# Editing a minibinder against a Panacea domain-containing protein

The target was a Panacea domain-containing protein from Actinoplanes, possibly a single domain of it. The binding site spanned helices and loops in the latter half of the chain, mixing hydrophobic patches with polar and charged residues.

Target sequence: MTASAHDIAAEIRRRLPGVGKKKLHKLLYYAHGHHLADLGTPLFSENVRAWRMGPVVGSLWQEEDRGEPAPEPHELGEAELNSIGYTISRYGNLTGNDLERFSHTEEPWIVSRRSYAEGGSDRISNDLIRDFFRRIDEDDDEAGAPREVIRDWLSATRPSANPPLGTPTSREALVARLSVA

Starting binder: MSEKFLRLYIIALNELIKIMPSVRKAKEEGELNIDILSEALEKIENSNESVIKKIIKILEVLRDYAYLKKNQ

Predicted structure:
């Protein structure tokens, strides 16, 4: 009943040809988290591990590093495809390094990394992931105002071939302008 | 940077990529990574401004950094 991480990875690679291994594993993690939050069941059966680079599906990573042939992927249901599609829409424009940085700020990795440093397992439990992503979903349900602000700003910011007058011409000037505020 | 603030960054980035080719190109070239933007983003986060003003400043940072790259 529960898909394998191989099945999910195959679908992500189909939608994002050439996706790097770090980014793939972060997308696996975020898809799994949103699936747990929305449906209460795991997206895939494999464990998520709190590696230094953030959450990964350790068994899948190691199997691919060893060159083990992937099993033929099974077809995914609507629920799995929806979780993958949502995740790619939300996170797909981020790099693997961006996603690593995000995961390092989030409770599931932080708690599990601390536990590992104290002699425990590096496994990130599905309960911890589900509870965290449910909190994200509750916060996002109230995120309509940010999107309206962005849409209004884009409508008011007429496109031109050149930046507006007064646009900073160096990174130092841009940062300095923020400091005055 | 907090997870909540970084989620505003995700939203802003995703909307700009749809509309502004310079932002899309800069992101593809790795010029809008959080590490590159971190000083600016931390100053925005730590300001006493409203969430609305912080969102606008994130949008301006993304646009202006992308422009700096375009002219190099």

All structures and outcomes here come from computation, not from measurement. Each mutant was made from, and compared with, the template, the best design up to that point.

## 1. N14D+L59F

N14D+L59F was predicted to weaken binding greatly. In the binder, N14 in helix 1 had hydrogen-bonded to target N93 and the R90 backbone, while L59 in helix 4 lay against target I150 and W153. Aspartate lacks asparagine's side-chain hydrogen-bond donor, and phenylalanine may have been too bulky. The mutant could not be placed reliably, and neither edit could be blamed alone.

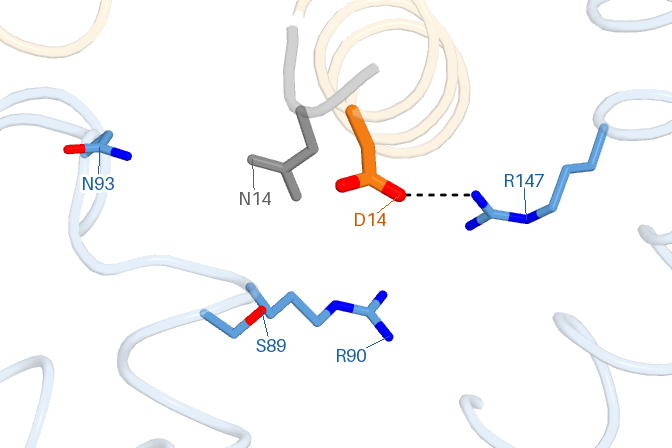
The N14D edit, with the old side chain in gray, the new one in orange and target S89, R90, N93 and R147 in blue. These views use one predicted model apiece and draw its polar contacts as dashes; some don't hold up in repeat predictions, and the text doesn't count them.

## 2. R7F

With R7F, the modelled interface deteriorated sharply. R7, in binder helix 1, had touched target I136 and formed a salt bridge with D139, although it lay near the target's positive R90. No dependable binding geometry emerged with phenylalanine, suggesting that the salt bridge was worth more than relief from that repulsion.

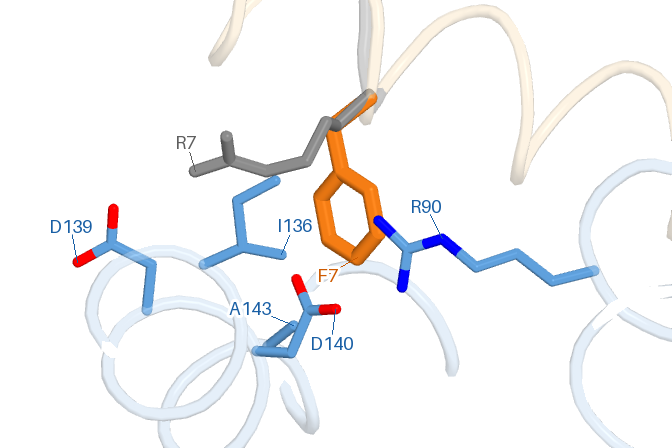
R7F overlaid on the template's pose, near target R90, I136 and D139.

## 3. L6V+E39K

L6V+E39K was inferior by the score. Binder L6 in helix 1 had contacted target F102, and E39 in helix 3 had contacted target V175. Valine's shorter reach or the charge reversal could have been responsible, but the mutant's placement was too uncertain to tell.

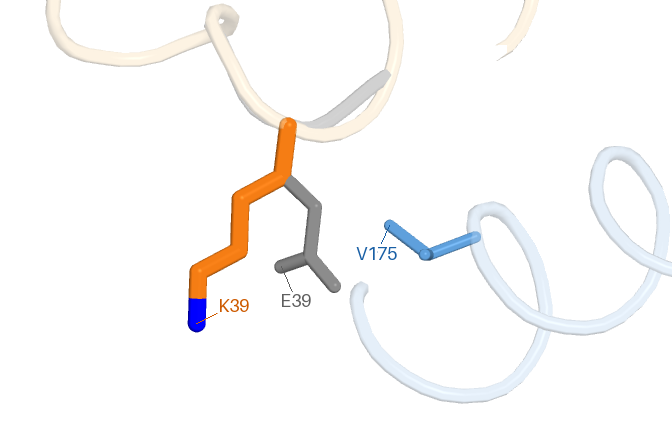
E39K superimposed on the template's pose, beside target V175.

## 4. L68M

L68M was predicted to impair binding. In the binder's terminal loop, methionine kept leucine's contact with target T169 but exchanged S170 for P163. Elsewhere, the binder gained packing against target L154 and P159, but lost a hydrogen bond to S179 and some packing against V149. Those losses may have outweighed the gains.

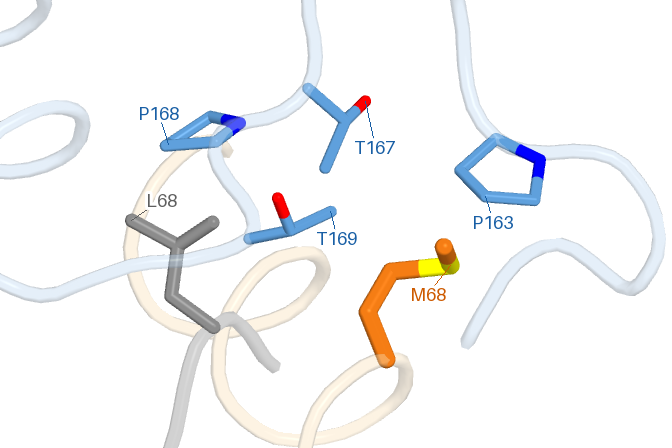
L68M near target P163 and T169, with the old binder laid onto the new pose.

## 5. I11A

I11A left predicted binding about the same. Shortening this helix 1 side chain removed its contact with target I150. The binder shifted and lost its salt bridge to target D139, but binder L8 reached I150, and binder E15 and L16 reached target L154. The new packing apparently compensated, and the template was retained.

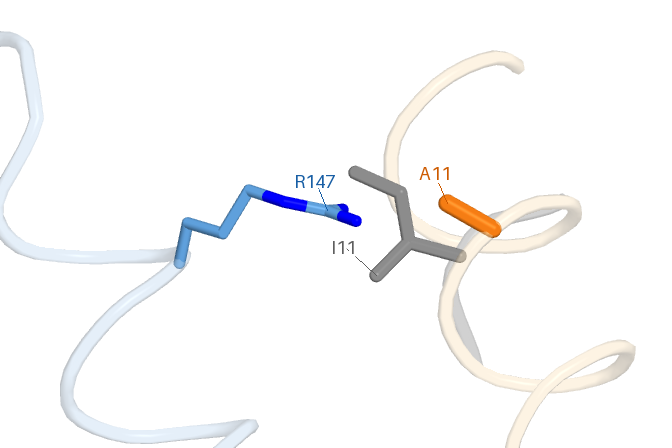
I11A beside target R147, with the old binder laid onto the new pose.

## 6. R7Y+Y67A

R7Y+Y67A was predicted to destabilize the complex severely, and gave no trustworthy arrangement of the chains. Like phenylalanine, tyrosine at binder position 7 could not form a salt bridge with target D139. Alanine also removed the helix 4 ring that had rested on target P163, so either edit may have contributed.

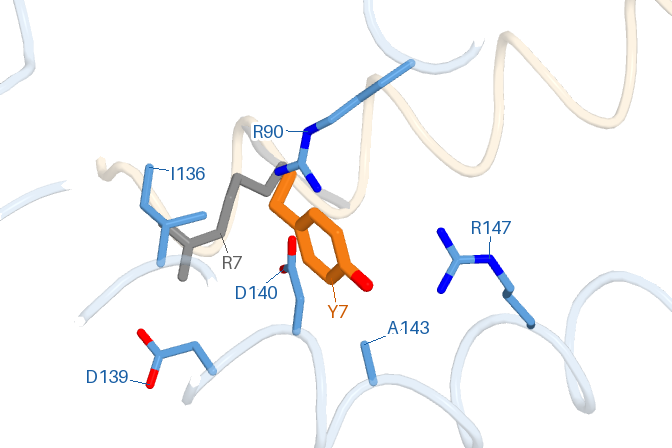
R7Y overlaid on the template's pose, near target R90, I136, D139 and R147.

## 7. I19T+N33T

I19T+N33T was predicted to strengthen binding and became the template. Binder position 19, in helix 1, still touched target L154, while loop position 33 still only grazed target T95 and D98. These unchanged contacts did not explain the gain.

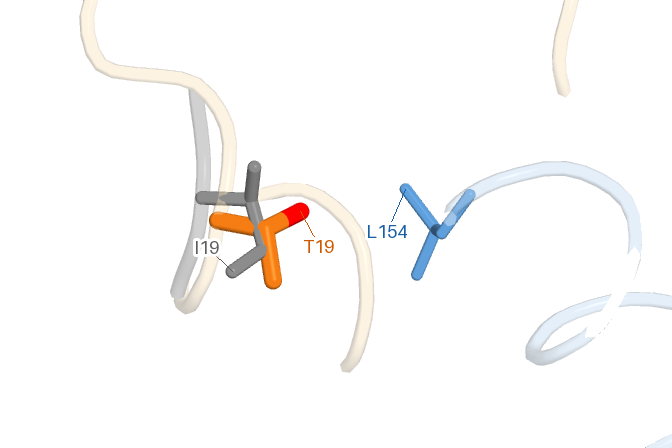
I19T beside target L154.

## 8. L68M

On the new template, L68M was far inferior by the score. The binder's leucine had again lain against target T169 and S170, but this time the mutant's position was unresolved. Both results suggested that this target loop suited branched leucine better than the longer, more flexible methionine.

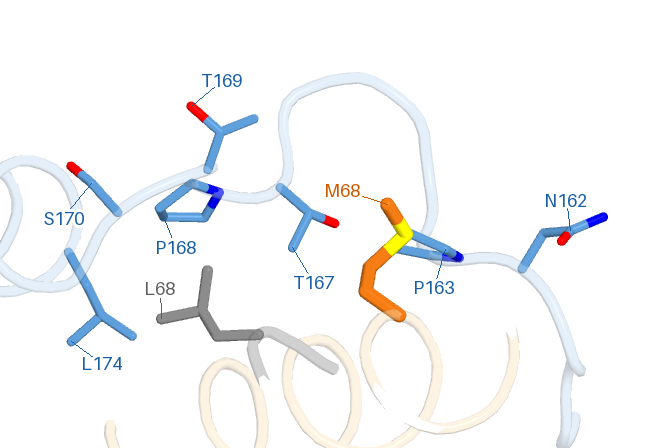
L68M superimposed on the template's pose, near target P163, T169 and S170.

## 9. I34Y+N71H

The modelled interface of I34Y+N71H deteriorated greatly. I34, in binder helix 3, had packed against target D98 and R101, with a backbone hydrogen bond to D98. Binder loop residue N71 had only brushed target P163. Crowding by tyrosine was plausible, but the edits were not separated and no reliable complex emerged.

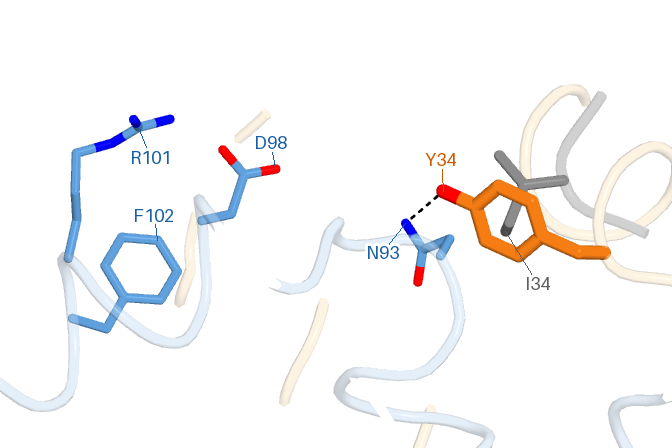
I34Y among target N93, D98, R101 and F102.

## 10. L8E+I52R

L8E+I52R was predicted to impair binding severely. Binder L8 in helix 1 and I52 in helix 4 had covered target P146 and V149, respectively. Charged side chains are costly to bury against such a nonpolar surface, which may explain why the mutant found no convincing fit.

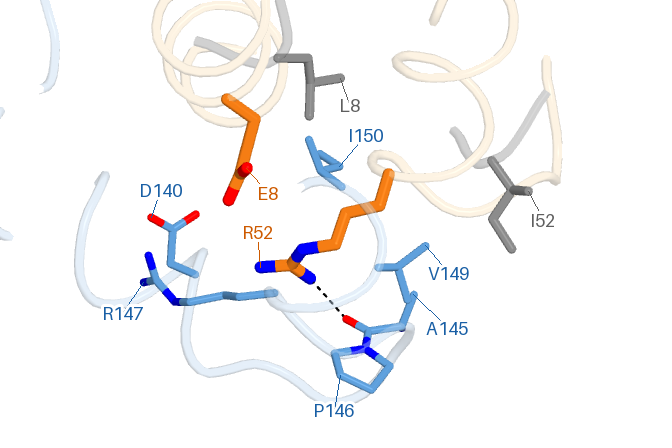
L8E+I52R near target P146, R147, V149 and I150.

## 11. L13Y

With L13Y, the modelled interface improved greatly, and the mutant became the template. Leucine in binder helix 1 had scarcely reached target N93 and L94. Tyrosine packed against both and hydrogen-bonded to the N93 backbone. A longer ring tipped with a hydroxyl probably suited this target loop, which offered both a packing surface and an accessible backbone. Elsewhere, binder E3 no longer lay near the like-charged target E106.

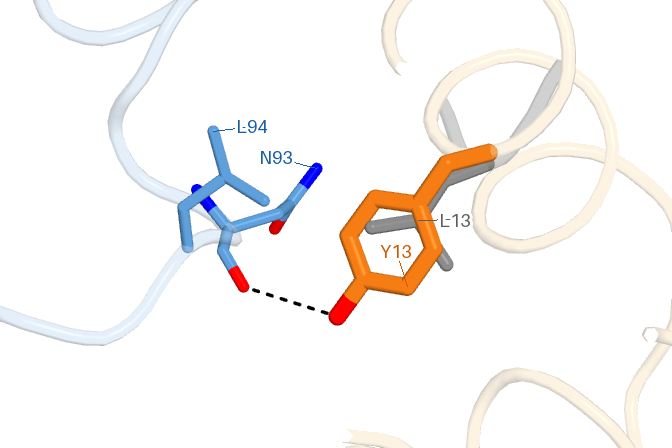
L13Y beside target N93 and L94.

## 12. E39R+E60F

For E39R+E60F, predicted binding weakened sharply, and the binding mode was uncertain. In this template, binder E39 formed a salt bridge with target R171 and touched V175, whereas E60 in binder helix 4 only skimmed target W153. Arginine at position 39 would replace attraction with repulsion. That inference fitted the earlier mutant containing E39K, although neither reversal was tested alone.

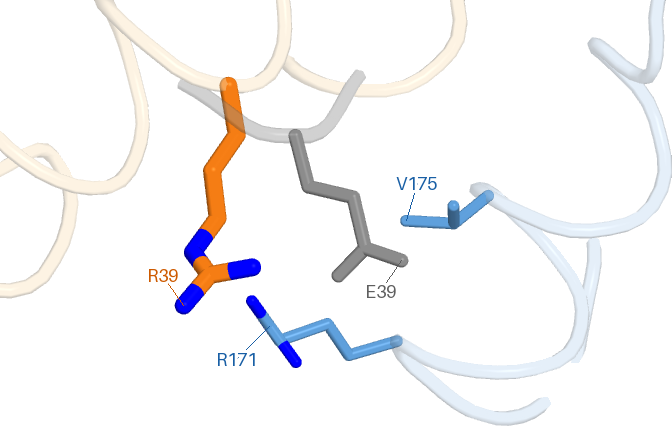
E39R overlaid on the template's pose, beside target R171 and V175.

## 13. I52T

I52T was predicted to destabilize the complex greatly. Threonine in helix 4 still touched target V149, but the binder shifted. Its L8 left target P146, its I10 left target Y91, and its E3 approached the like-charged target D139. The larger, nonpolar isoleucine may have helped hold the whole binder in register.

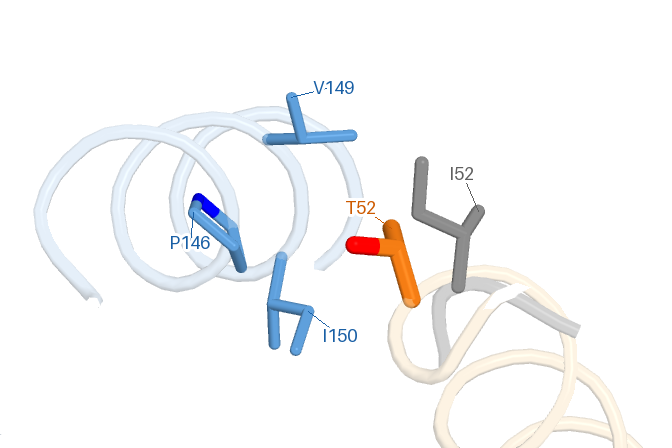
I52T near target P146, V149 and I150.

## 14. I34L+K43R

I34L+K43R was superior by the score, and both helix 3 edits were carried forward. Leucine preserved the backbone hydrogen bond to target D98 and the packing against D98, R101 and F102. Arginine kept lysine's contacts with target V175 and L178 and added a hydrogen bond to S179. This comparison alone could not divide the credit.

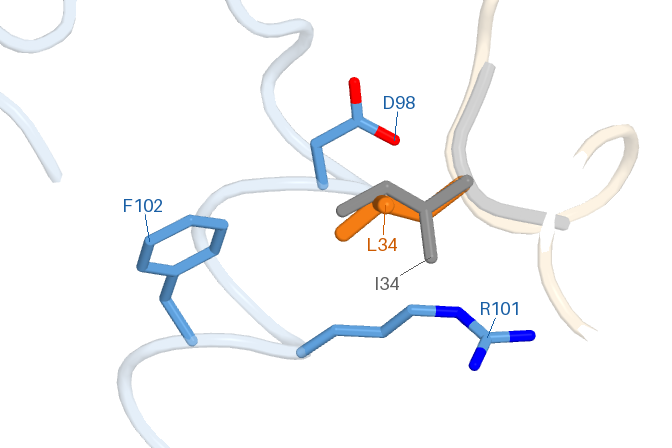
I34L against target D98, R101 and F102.

## 15. M20F+I44M

M20F+I44M was predicted to weaken binding substantially. Binder loop residue M20 had nestled against target W153 and L154, and I44 in helix 3 against target L178. Both replacements were hydrophobic, so shape may have been the problem, though no credible placement was available to check this.

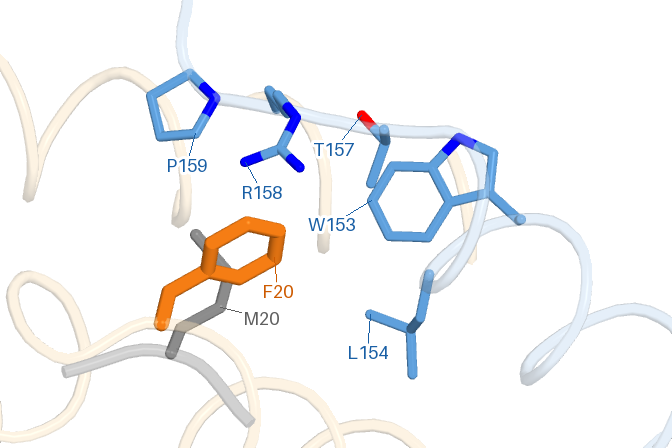
M20F near target W153, L154, T157 and P159.

## 16. R43K

The reversion R43K was predicted to impair binding. Lysine in binder helix 3 still lay along target V175 and L178 but lost the hydrogen bond to S179. Because binder L34 remained, this mutant isolated a benefit of arginine, plausibly from the reach of its guanidinium group. Lysine had made that bond in the starting design, so arginine may simply have made it more readily.

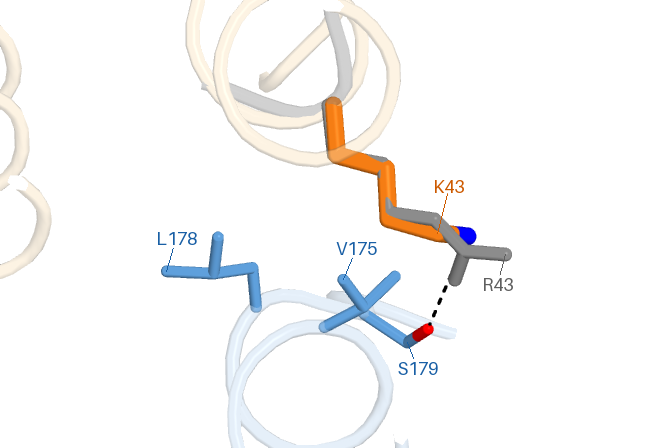
R43K beside target V175, L178 and S179.

## 17. K4N

K4N was far inferior by the score and could not be positioned with confidence. K4, in binder helix 1, had no persistent contact with the target, so direct contacts did not explain the loss.

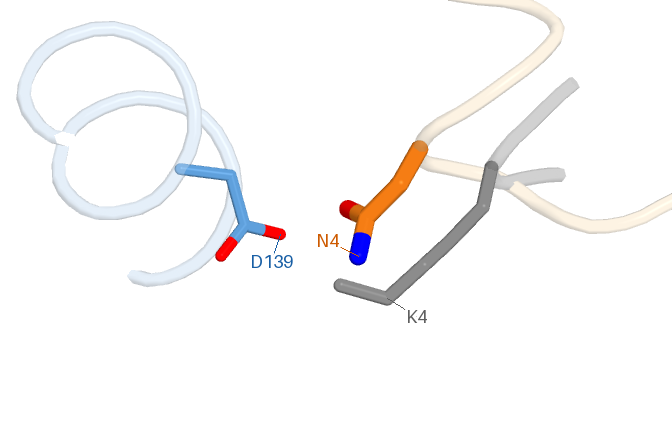
K4N near target D139.

## 18. K27R+I56L

With K27R+I56L, the modelled interface deteriorated severely. In binder helix 2, arginine kept the contact with target N93 and added a hydrogen bond to its backbone, but approached the positive target K23. In helix 4, leucine kept target W153 but exchanged V149 for I150. The binder shifted, and its I10 lost target R90 and Y91. Repulsion, altered packing or both may have outweighed the new bond.

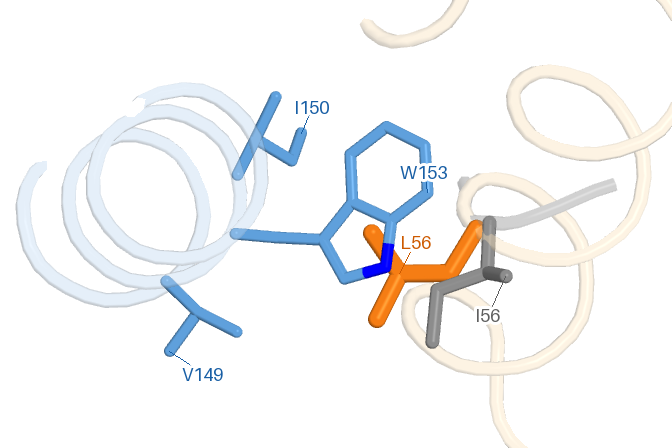
I56L among target V149, I150 and W153.

## What the target wants from a binder

The best design was mutant 14, carrying L13Y+I19T+N33T+I34L+K43R. It was predicted to bind far better than the starting design, with a confidently modelled interface.

Final binder: MSEKFLRLYIIAYNELIKTMPSVRKAKEEGELTLDILSEALERIENSNESVIKKIIKILEVLRDYAYLKKNQ

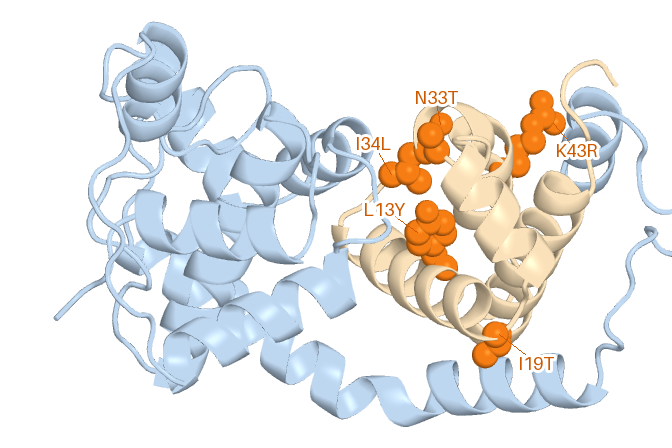
The final complex, with the target in pale blue, the binder in pale orange and side chains that differ from the start as orange spheres.

The predictions favored tyrosine at binder position 13, against target N93 and L94, and arginine at 43, reaching target S179. These preferences were isolated by single edits, as were those for arginine at 7 opposite target D139, isoleucine at 52 against target V149, leucine at 68 beside target T169 and, for unclear reasons, lysine at 4.

Contacts and paired edits gave less direct support for a hydrogen-bond donor at binder position 14, an acid at 39 near target R171, and an aliphatic residue at 34. Nonpolar side chains carried much of the remaining interface: binder L6 and I10 lay on target F102, while binder L8, M20, I55, I56 and L59 covered the target helix from P146 to L154.

The predictions argued against aromatic residues at binder position 7, positive charge at 39, and polar or charged replacements facing target P146 and V149. Even swaps between hydrophobic residues were often disfavored, suggesting that this target needs matching shape as well as matching chemistry.